# Designing an antibody Fv against a STAS domain-containing protein

The target is a STAS domain-containing protein from Terrabacteria group bacterium ANGP1: MMDPLAAVRVILKGDVVVASLEGEVDLSNARDIREDILGSIPNTATGLILDLTNTSYLDSQGIQVLLDVTELLGVRHQRIRLIVPKDALIRQVLSLTSLLSALALDQTMEDALANFQAADL

The starting Fv, with VH and VL each numbered sequentially: VH: QVQLVESGGGVVQPGRSLRLSCAASGFTFSSSFMHWVRQAPGKGLEWVAIIYPSGSETYYADSVKGRFTISRDNSKNTLHLQMNSLRAEDTAIYYCARELRISFGGPDKSDSDVWGQGTTVTVSS VL: QSVLTQPPSVSEAPRQRVTISCSGSSSNFEKLLINWYQQFPGKAPKLLIYYNKLRSSGVSDRFSGSKSGTSASLAISGLQSEDEAYYYCAADIPFDPPHVFGGGTKLTVL

Structure prediction before any mutation:
């Protein structure tokens, strides 16, 4: 059996979904990854923490996954936070415009959980 | 150094066939999406076809669907374009190109795409 | 529909600033990540700007990209005669294999 190019692992922490994306996202799997993330988020969830710590590669299609998930969660009034490594090139790409204003970036799971809970209060 | 070199262009009559090749070096060819892009004389760039890294999936522009076949041999680091039922409007310079990739969270990798210098196909009576 | 439209030509004097526009339908265009290529006659295209705004390695900071809802722009400041070339905007179709190129813009340095 061949290992998938990427995997999405999901856990619930209270009413927040934590999805960890491991591996590479490109045109070959972007649709599947998008559907895996979105399908893991019940209507009742406050939002999503998407952990990219073990993501090794994104192309433009991987970035489209982030944009689509952000847009859909916004429509559903659900929040999103991303865990992104400090020196990752993707931070420069995300500095473009409205995506950063709709997203919150954290460096660790601990910070993401704390910041998510603070926003609830 | 990263390099792509096209070959196999030439002058052919309409209805005939031609096979282009692209030799790749300096990068992991088997991990890359590869494209053919063409440019008719005095015209802009037109995407022609894409092939997945394993060769498992291929897609074509409507203008060439059913006539052209993209393929790859990862053991030889080569990309191919089989062009059948050639028409005058297929006259162009044909480039092979590697899809842009950007590393995430790891050591820097090249963030530029790579294009060959092109090979010319002329379809004329 | 992912047709990208560019003016066929632009001209400007040396040392001045020029912009080259790229537009598409507003609903699809907002989701596109626009790349910009420079092409000299007889040469392969060279990537200048990717994902709307990022400069490719080795590209002068005289080149900059921007994007708003219905339009993207490539700006070239401090124009030099060696900037005279064709410039193409391009994008991947989201979640689809096709790529699309604008028609290209010839830049003339007067």
């Amino acid at each position: 059996m061949m290992d998938p190019l990427a995997a999405v692992r999901v856990i619930l922490k209270g009413d927040v979904v934590v999805a960890s994306l491991e591996g590479e996202v490109d045109l070959s799997n972007a649709r599947d990854i998008r559907e895996d993330i979105l399908g893991s988020i019940p209507n009742t969830a406050t939002g999503l923490i998407l952990d990219l710590t073990n993501t090794s590669y994104l192309d433009s299609q991987g970035i489209q996954v982030l944009l689509d998930v952000t847009e859909l969660l916004g429509v559903r009034h659900q929040r999103i936070r991303l865990i992104v490594p400090k020196d990752a090139l993707i931070r420069q790409v995300l500095s473009l415009t409205s995506l950063l204003s709709a997203l919150a970036l954290d460096q660790t799971m601990e910070d993401a959980l704390a910041n998510f809970q603070a926003a609830d209060l | 150094q990263v390099q792509l070199v096209e070959s196999g262009g030439g002058v052919v009559q309409p209805g005939r066939s031609l096979r282009l090749s692209c030799a790749a070096s300096g990068f992991t060819f088997s991990s890359s999406f590869m494209h053919w892009v063409r440019q008719a004389p005095g015209k802009g760039l037109e995407w022609v076809a894409i092939i997945y890294p394993s060769g498992s999936e291929t897609y074509y522009a409507d203008s060439v669907k059913g006539r052209f076949t993209i393929s790859r041999d990862n053991s030889k680091n080569t990309l191919h374009l089989q062009m059948n039922s050639l028409r005058a409007e297929d006259t162009a310079i044909y480039y092979c190109a590697r899809e842009l990739r950007i590393s995430f969270g790891g050591p820097d990798k090249s963030d530029s795409d790579v294009w060959g210098q092109g090979t010319t196909v002329t379809v004329s009576s | 529909q992912s047709v990208l439209t560019q003016p066929p030509s632009v001209s400007e004097a040396p040392r001045q600033r020029v912009t080259i526009s790229c537009s598409g339908s507003s609903s699809n265009f907002e989701k596109l990540l626009i790349n910009w290529y420079q092409q000299f006659p007889g040469k392969a295209p060279k990537l200048l700007i990717y994902y709307n705004k990022l400069r490719s390695s080795g590209v002068s900071d005289r080149f900059s990209g921007s994007k708003s809802g219905t339009s993207a722009s490539l700006a070239i400041s401090g124009l030099q005669s060696e900037d005279e070339a064709y410039y193409y905007c391009a994008a991947d179709i989201p979640f689809d294999p096709p790529h699309v190129f604008g028609g290209g813009t010839k830049l003339t340095v007067l």

Every structure and outcome here is predicted by computation, and none has been measured.

1. What does VH E99D + VL L33P + VL F95S do to the starting design? VH E99 sits near the like-charged target D59, VL L33 touches target S60 and I63, and VL F95 lies against the target's helical A30, R31, Q64, V65 and D68. The mutant ranks far worse, with no reliable binding pose. Losing the broad aromatic contact is a plausible cause, though proline could also distort CDR-L1.

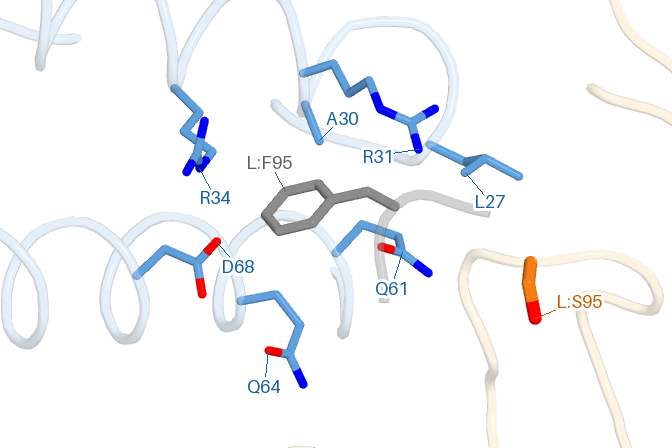
VL F95S, laid onto the earlier pose near target R31, Q64 and D68, with the old side chain gray, the new one orange and target residues blue. Only one of the repeated predictions is pictured each time, with dashes for its possible hydrogen bonds; a bond that most other predictions lack is treated as absent in the text.

2. How about VL P94H alone, replacing a CDR-L3 proline that rests on target Q64? The predicted loss is large, and the Fv can no longer be placed with confidence. Proline restricts the backbone, so it may hold this loop in shape against the helix.

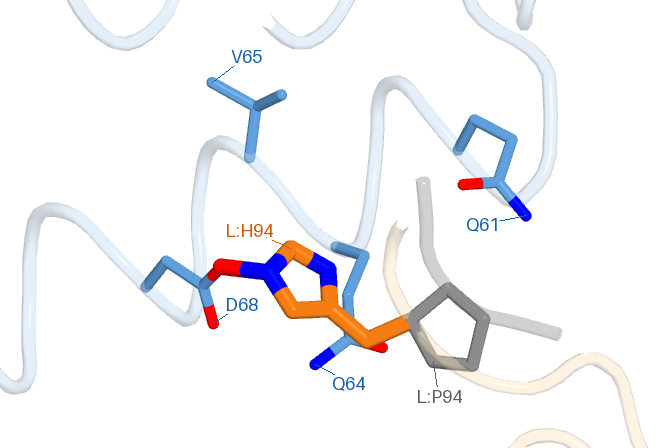
VL P94H beside target Q61, Q64, V65 and D68.

3. What follows from VH Y52I + VL D96T? The CDR-H2 tyrosine covers target L27 and S28, and the CDR-L3 aspartate forms a salt bridge with target R31. This pair is inferior by the score, and its pose is uncertain. Isoleucine may cover that target loop less well than a flat ring, but the two effects cannot be separated.

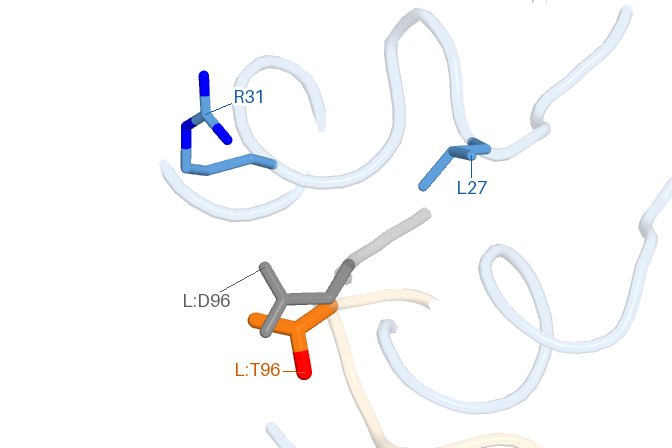
VL D96T with target L27 and R31.

4. Where does VH F33H + VL P94F + VL F95G land? VH F33, in CDR-H1, touches target D26 and L27, while VL P94 and F95 meet the helical surface around target Q64. It ranks far worse, and no dependable pose emerges. Removing both the proline and its neighbor's side chain may leave CDR-L3 too loose to fit.

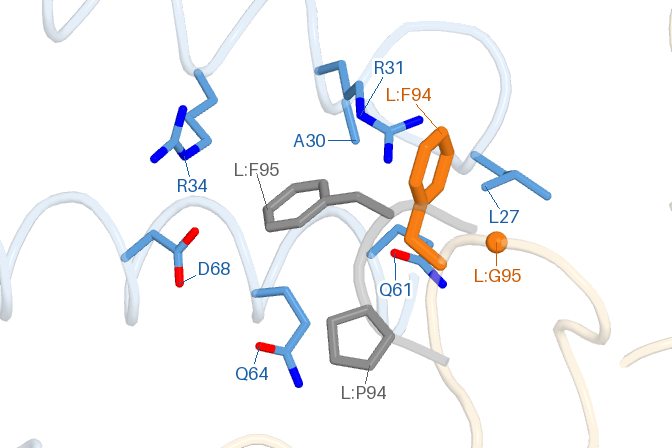
VL P94F + VL F95G, laid onto the earlier pose near target R31, Q61 and Q64.

5. And VH F33H + VL K31R? The phenylalanine again starts against target D26 and L27; the CDR-L1 lysine forms salt bridges with target D68 and E71 and a backbone hydrogen bond to Q64. This mutant ranks better and becomes the working design. VH H33 hydrogen-bonds to target D26 and touches Y57, while VL R31 keeps the lysine's interactions and adds a hydrogen bond to target Q64. VH Y52, E57 and Y59 also gain contacts with target D26, S28 and L27, respectively. Added polar bonding may explain the gain, though neither replacement can claim it alone.

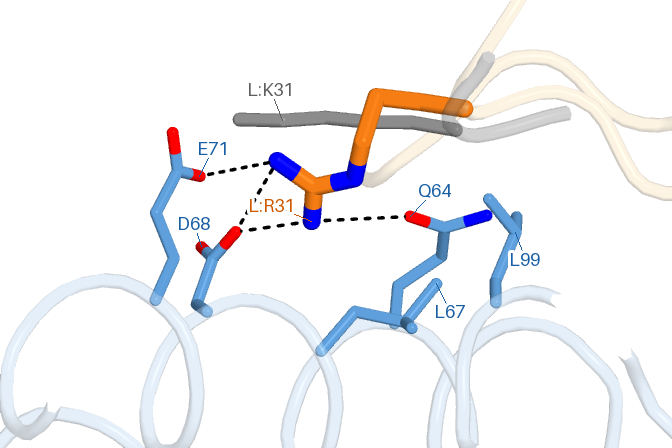
VL K31R among target Q64, L67, D68 and E71.

6. How does VL P94H fare in this new background, where the proline still rests on target Q64? Again it ranks far worse and yields no trustworthy pose. The repeat strengthens the inference that CDR-L3 depends on proline's rigidity or compact shape.

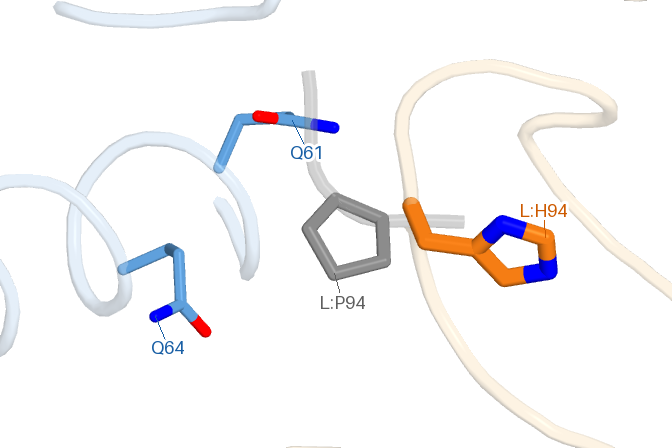
VL P94H next to target Q61 and Q64.

7. What happens with VH E99H + VH F104L, both in CDR-H3? The glutamate lies near target D59. The phenylalanine contacts target L52, T55, S56, Y57, L58, A88 and I90, and pairs backbone to backbone with S56. The result is a predicted gain, and both replacements are carried forward. VH H99 now touches and hydrogen-bonds to target D59. VH L104 retains the backbone bond and the contacts with target L52, T55, L58 and I90. Nearby, VH I102 gains packing and a backbone bond with target L58, and VH R101 reaches target D59, although VH H33 loses its bond to target D26 and its contact with Y57, and VH Y52 leaves target D26. Relief of charge repulsion is a likely contributor, and the smaller leucine may help the loop settle.

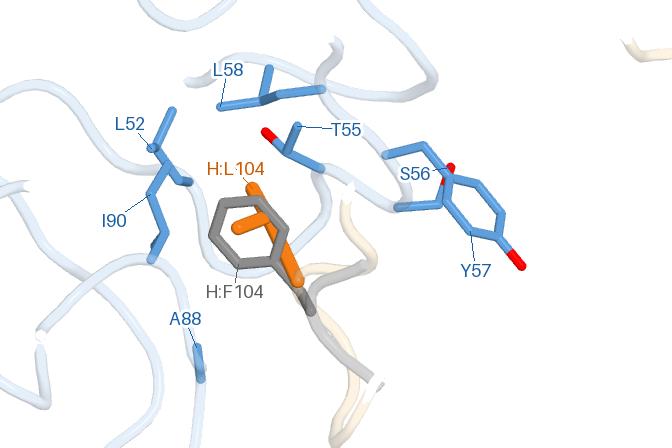
VH F104L among target L52, T55, L58 and I90.

8. What would you expect from VL P94L + VL D96S? The proline touches target Q64, and the aspartate at this stage makes a backbone hydrogen bond to target Q61. By the score the mutant is far inferior, and its placement is unresolved. Suspicion falls on the missing proline, since replacing it alone has already proved costly.

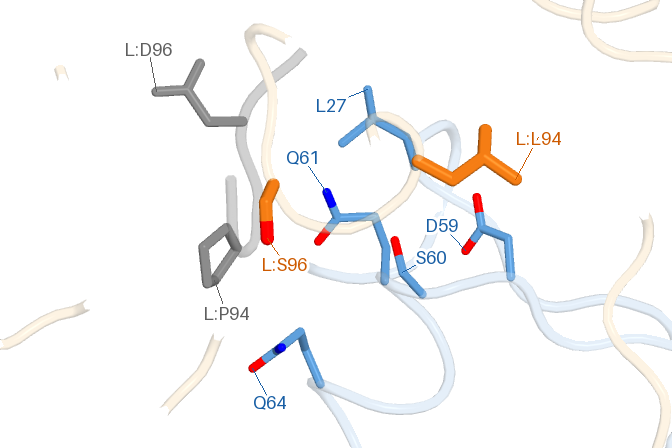
VL P94L + VL D96S, laid onto the earlier pose near target L27, Q61 and Q64.

9. What about VH Y52W, enlarging the ring that lies over target L27 and S28? It ranks better and joins the working design. Tryptophan touches the same residues, and VH H33 gains a hydrogen bond to target S28. This time a single replacement earns the credit. A broader aromatic face probably covers the loop more fully, which also fits the earlier loss in a mutant carrying isoleucine here.

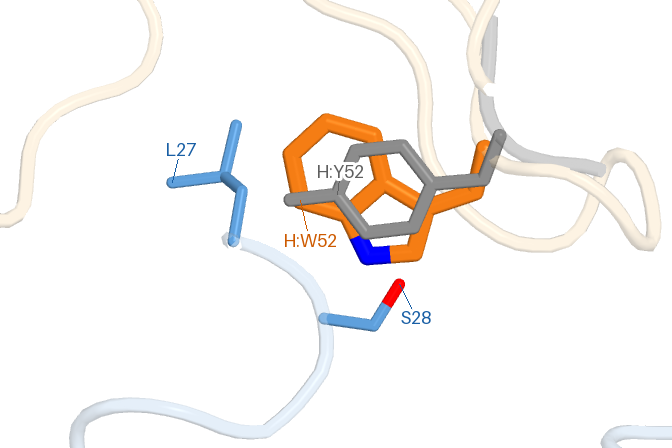
VH Y52W against target L27 and S28.

10. How does VH S54L + VH I102S + VL P97E compare? VH S54 only grazes target M2, as VL P97 does target L27, whereas VH I102 nestles against target L58 and L89 and bonds to the L58 backbone. A large predicted loss follows, without a credible pose. Serine may give up useful hydrophobic packing, and removing another CDR-L3 proline could add to the cost.

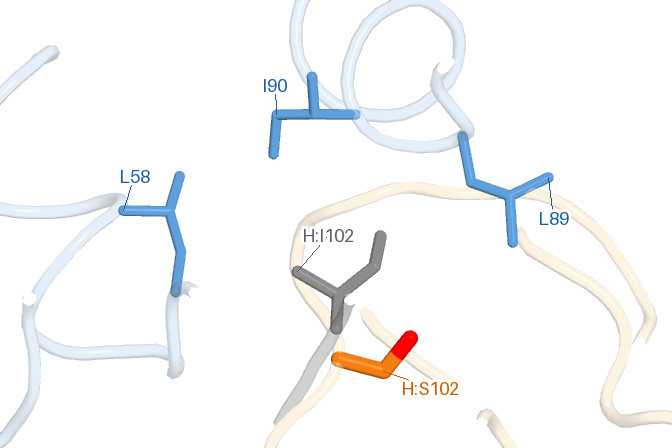
VH I102S, laid onto the earlier pose beside target L58, L89 and I90.

11. What comes of VH S54D + VH P107G? The serine just brushes target M2, and the CDR-H3 proline has no consistent target contact. The mutant ranks far worse. Neither new residue engages the target steadily, yet the pose shifts: VH H99 loses target D59 and VH H33 loses target D26, while VH I102 picks up target Y57 and V93 and VH L104 reaches target Y57. The effect seems indirect. Glycine may loosen the loop, or the added negative charge may be unwelcome near an acidic part of the target.

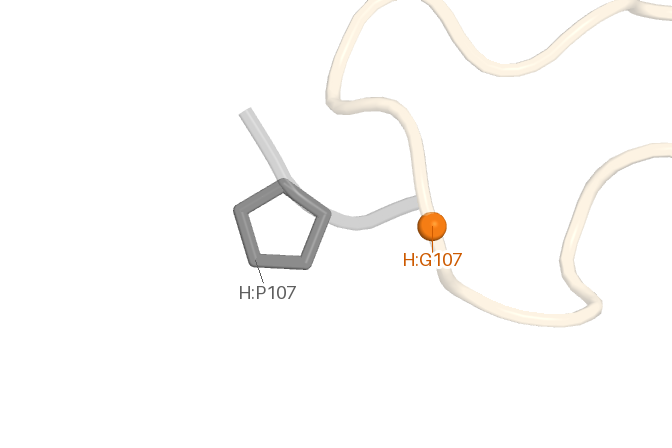
VH P107G, with the old binder laid onto the new pose and no target residue near enough to draw.

12. And VH L100N, at a CDR-H3 leucine that makes only glancing contact with target D59? It is far inferior by the score, and no pose is well supported. The target contacts do not explain this; perhaps leucine supports the loop from within the Fv.

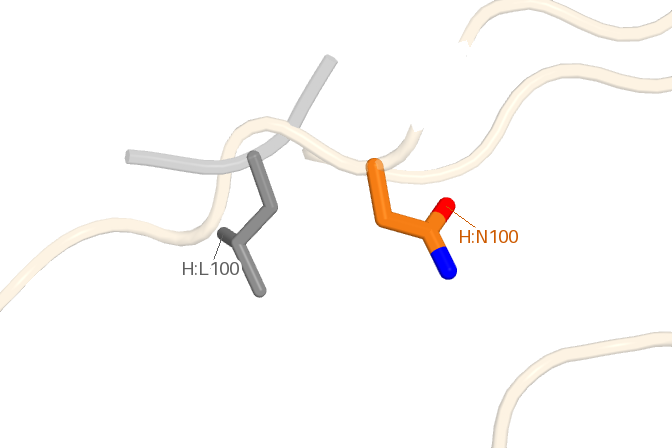
VH L100N, with no target residue close enough to show.

13. What is the effect of VH S56L + VL Y50F? The CDR-H2 serine has no lasting target contact, and the framework tyrosine skims target L89. The ranking is essentially unchanged, so the working design stays as it is. VH L56 remains unengaged and VL F50 still skims target L89, while VL Y51, L54 and D92 lose packing with target D59, L89 and S60, respectively. Neither removed hydroxyl appears to matter much.

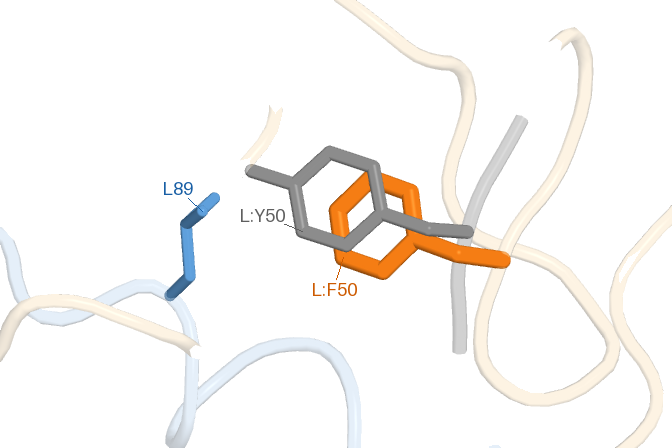
VL Y50F near target L89.

14. Where would you place VH P107N + VL K53I + VL D96S? The proline has no steady target partner, the CDR-L2 lysine leans on target L96, and the aspartate's backbone bonds to target Q61. The mutant is superior by the score and becomes the working design. VL I53 touches both target V93 and L96, VL S96 preserves the backbone bond, and VH N107 stays unengaged, while VL Y51 loses contact with target D59. Isoleucine plausibly suits this nonpolar helical patch better than lysine, although its contribution is not isolated. The result also suggests that VL D96S was not the main problem in mutant 8, nor the mere absence of proline in mutant 11.

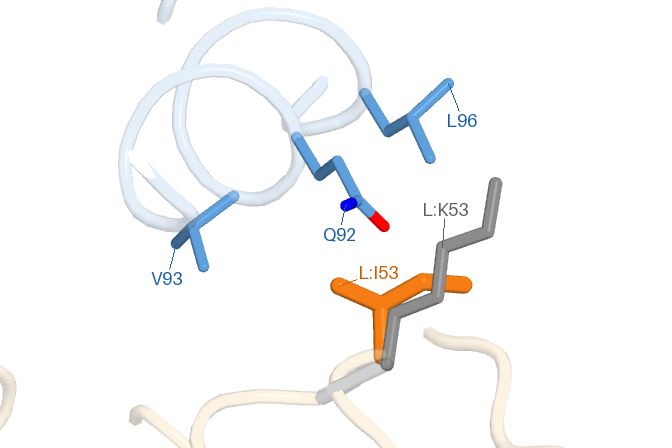
VL K53I with target Q92, V93 and L96.

The best design overall ranks far better than the start and has a confidently predicted interface. It carries VH F33H + Y52W + E99H + F104L + P107N and VL K31R + K53I + D96S.

Its sequence is: VH: QVQLVESGGGVVQPGRSLRLSCAASGFTFSSSHMHWVRQAPGKGLEWVAIIWPSGSETYYADSVKGRFTISRDNSKNTLHLQMNSLRAEDTAIYYCARHLRISLGGNDKSDSDVWGQGTTVTVSS VL: QSVLTQPPSVSEAPRQRVTISCSGSSSNFERLLINWYQQFPGKAPKLLIYYNILRSSGVSDRFSGSKSGTSASLAISGLQSEDEAYYYCAADIPFSPPHVFGGGTKLTVL

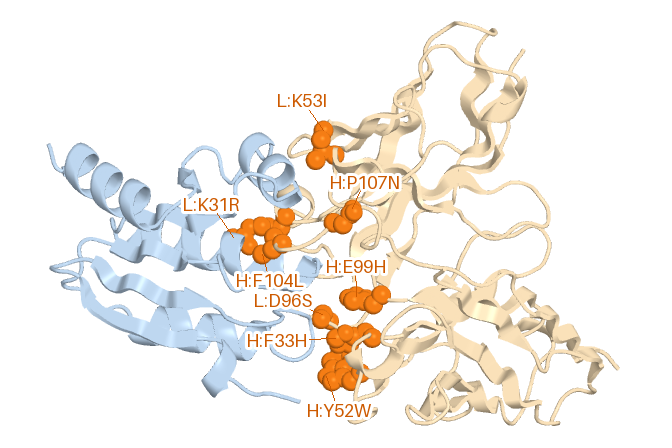
The whole final complex, with the target pale blue, the binder pale orange and side chains that differ from the start as orange spheres.

So what does this target want from a binder? Along its S56 to D59 loop, the predictions favor backbone pairing with CDR-H3, hydrophobic side chains at VH 102 and 104, and a hydrogen-bonding partner such as histidine at VH 99, facing target D59. The neighboring VH R101, never varied, supplies a salt bridge to target E24. Over target D26 to S28, they favor a large aromatic at VH 52, with histidine fitting at VH 33.

On the target's helices, the favored design presents arginine at VL 31 to target D68 and E71, a nonpolar residue at VL 53 to target V93 and L96, and VL P94 and F95 to the surface around target Q64. VL L33 and Y51 cover target S60 and I63.

The predictions argue most directly against replacing VL P94 or putting polar asparagine at VH 100. With less certainty, because the replacements came in groups, they discourage shrinking VL F95 or VH I102, and combining an acid at VH 54 with glycine at VH 107. Residues that hardly meet the target can still matter greatly to predicted binding, probably by shaping the loops that do.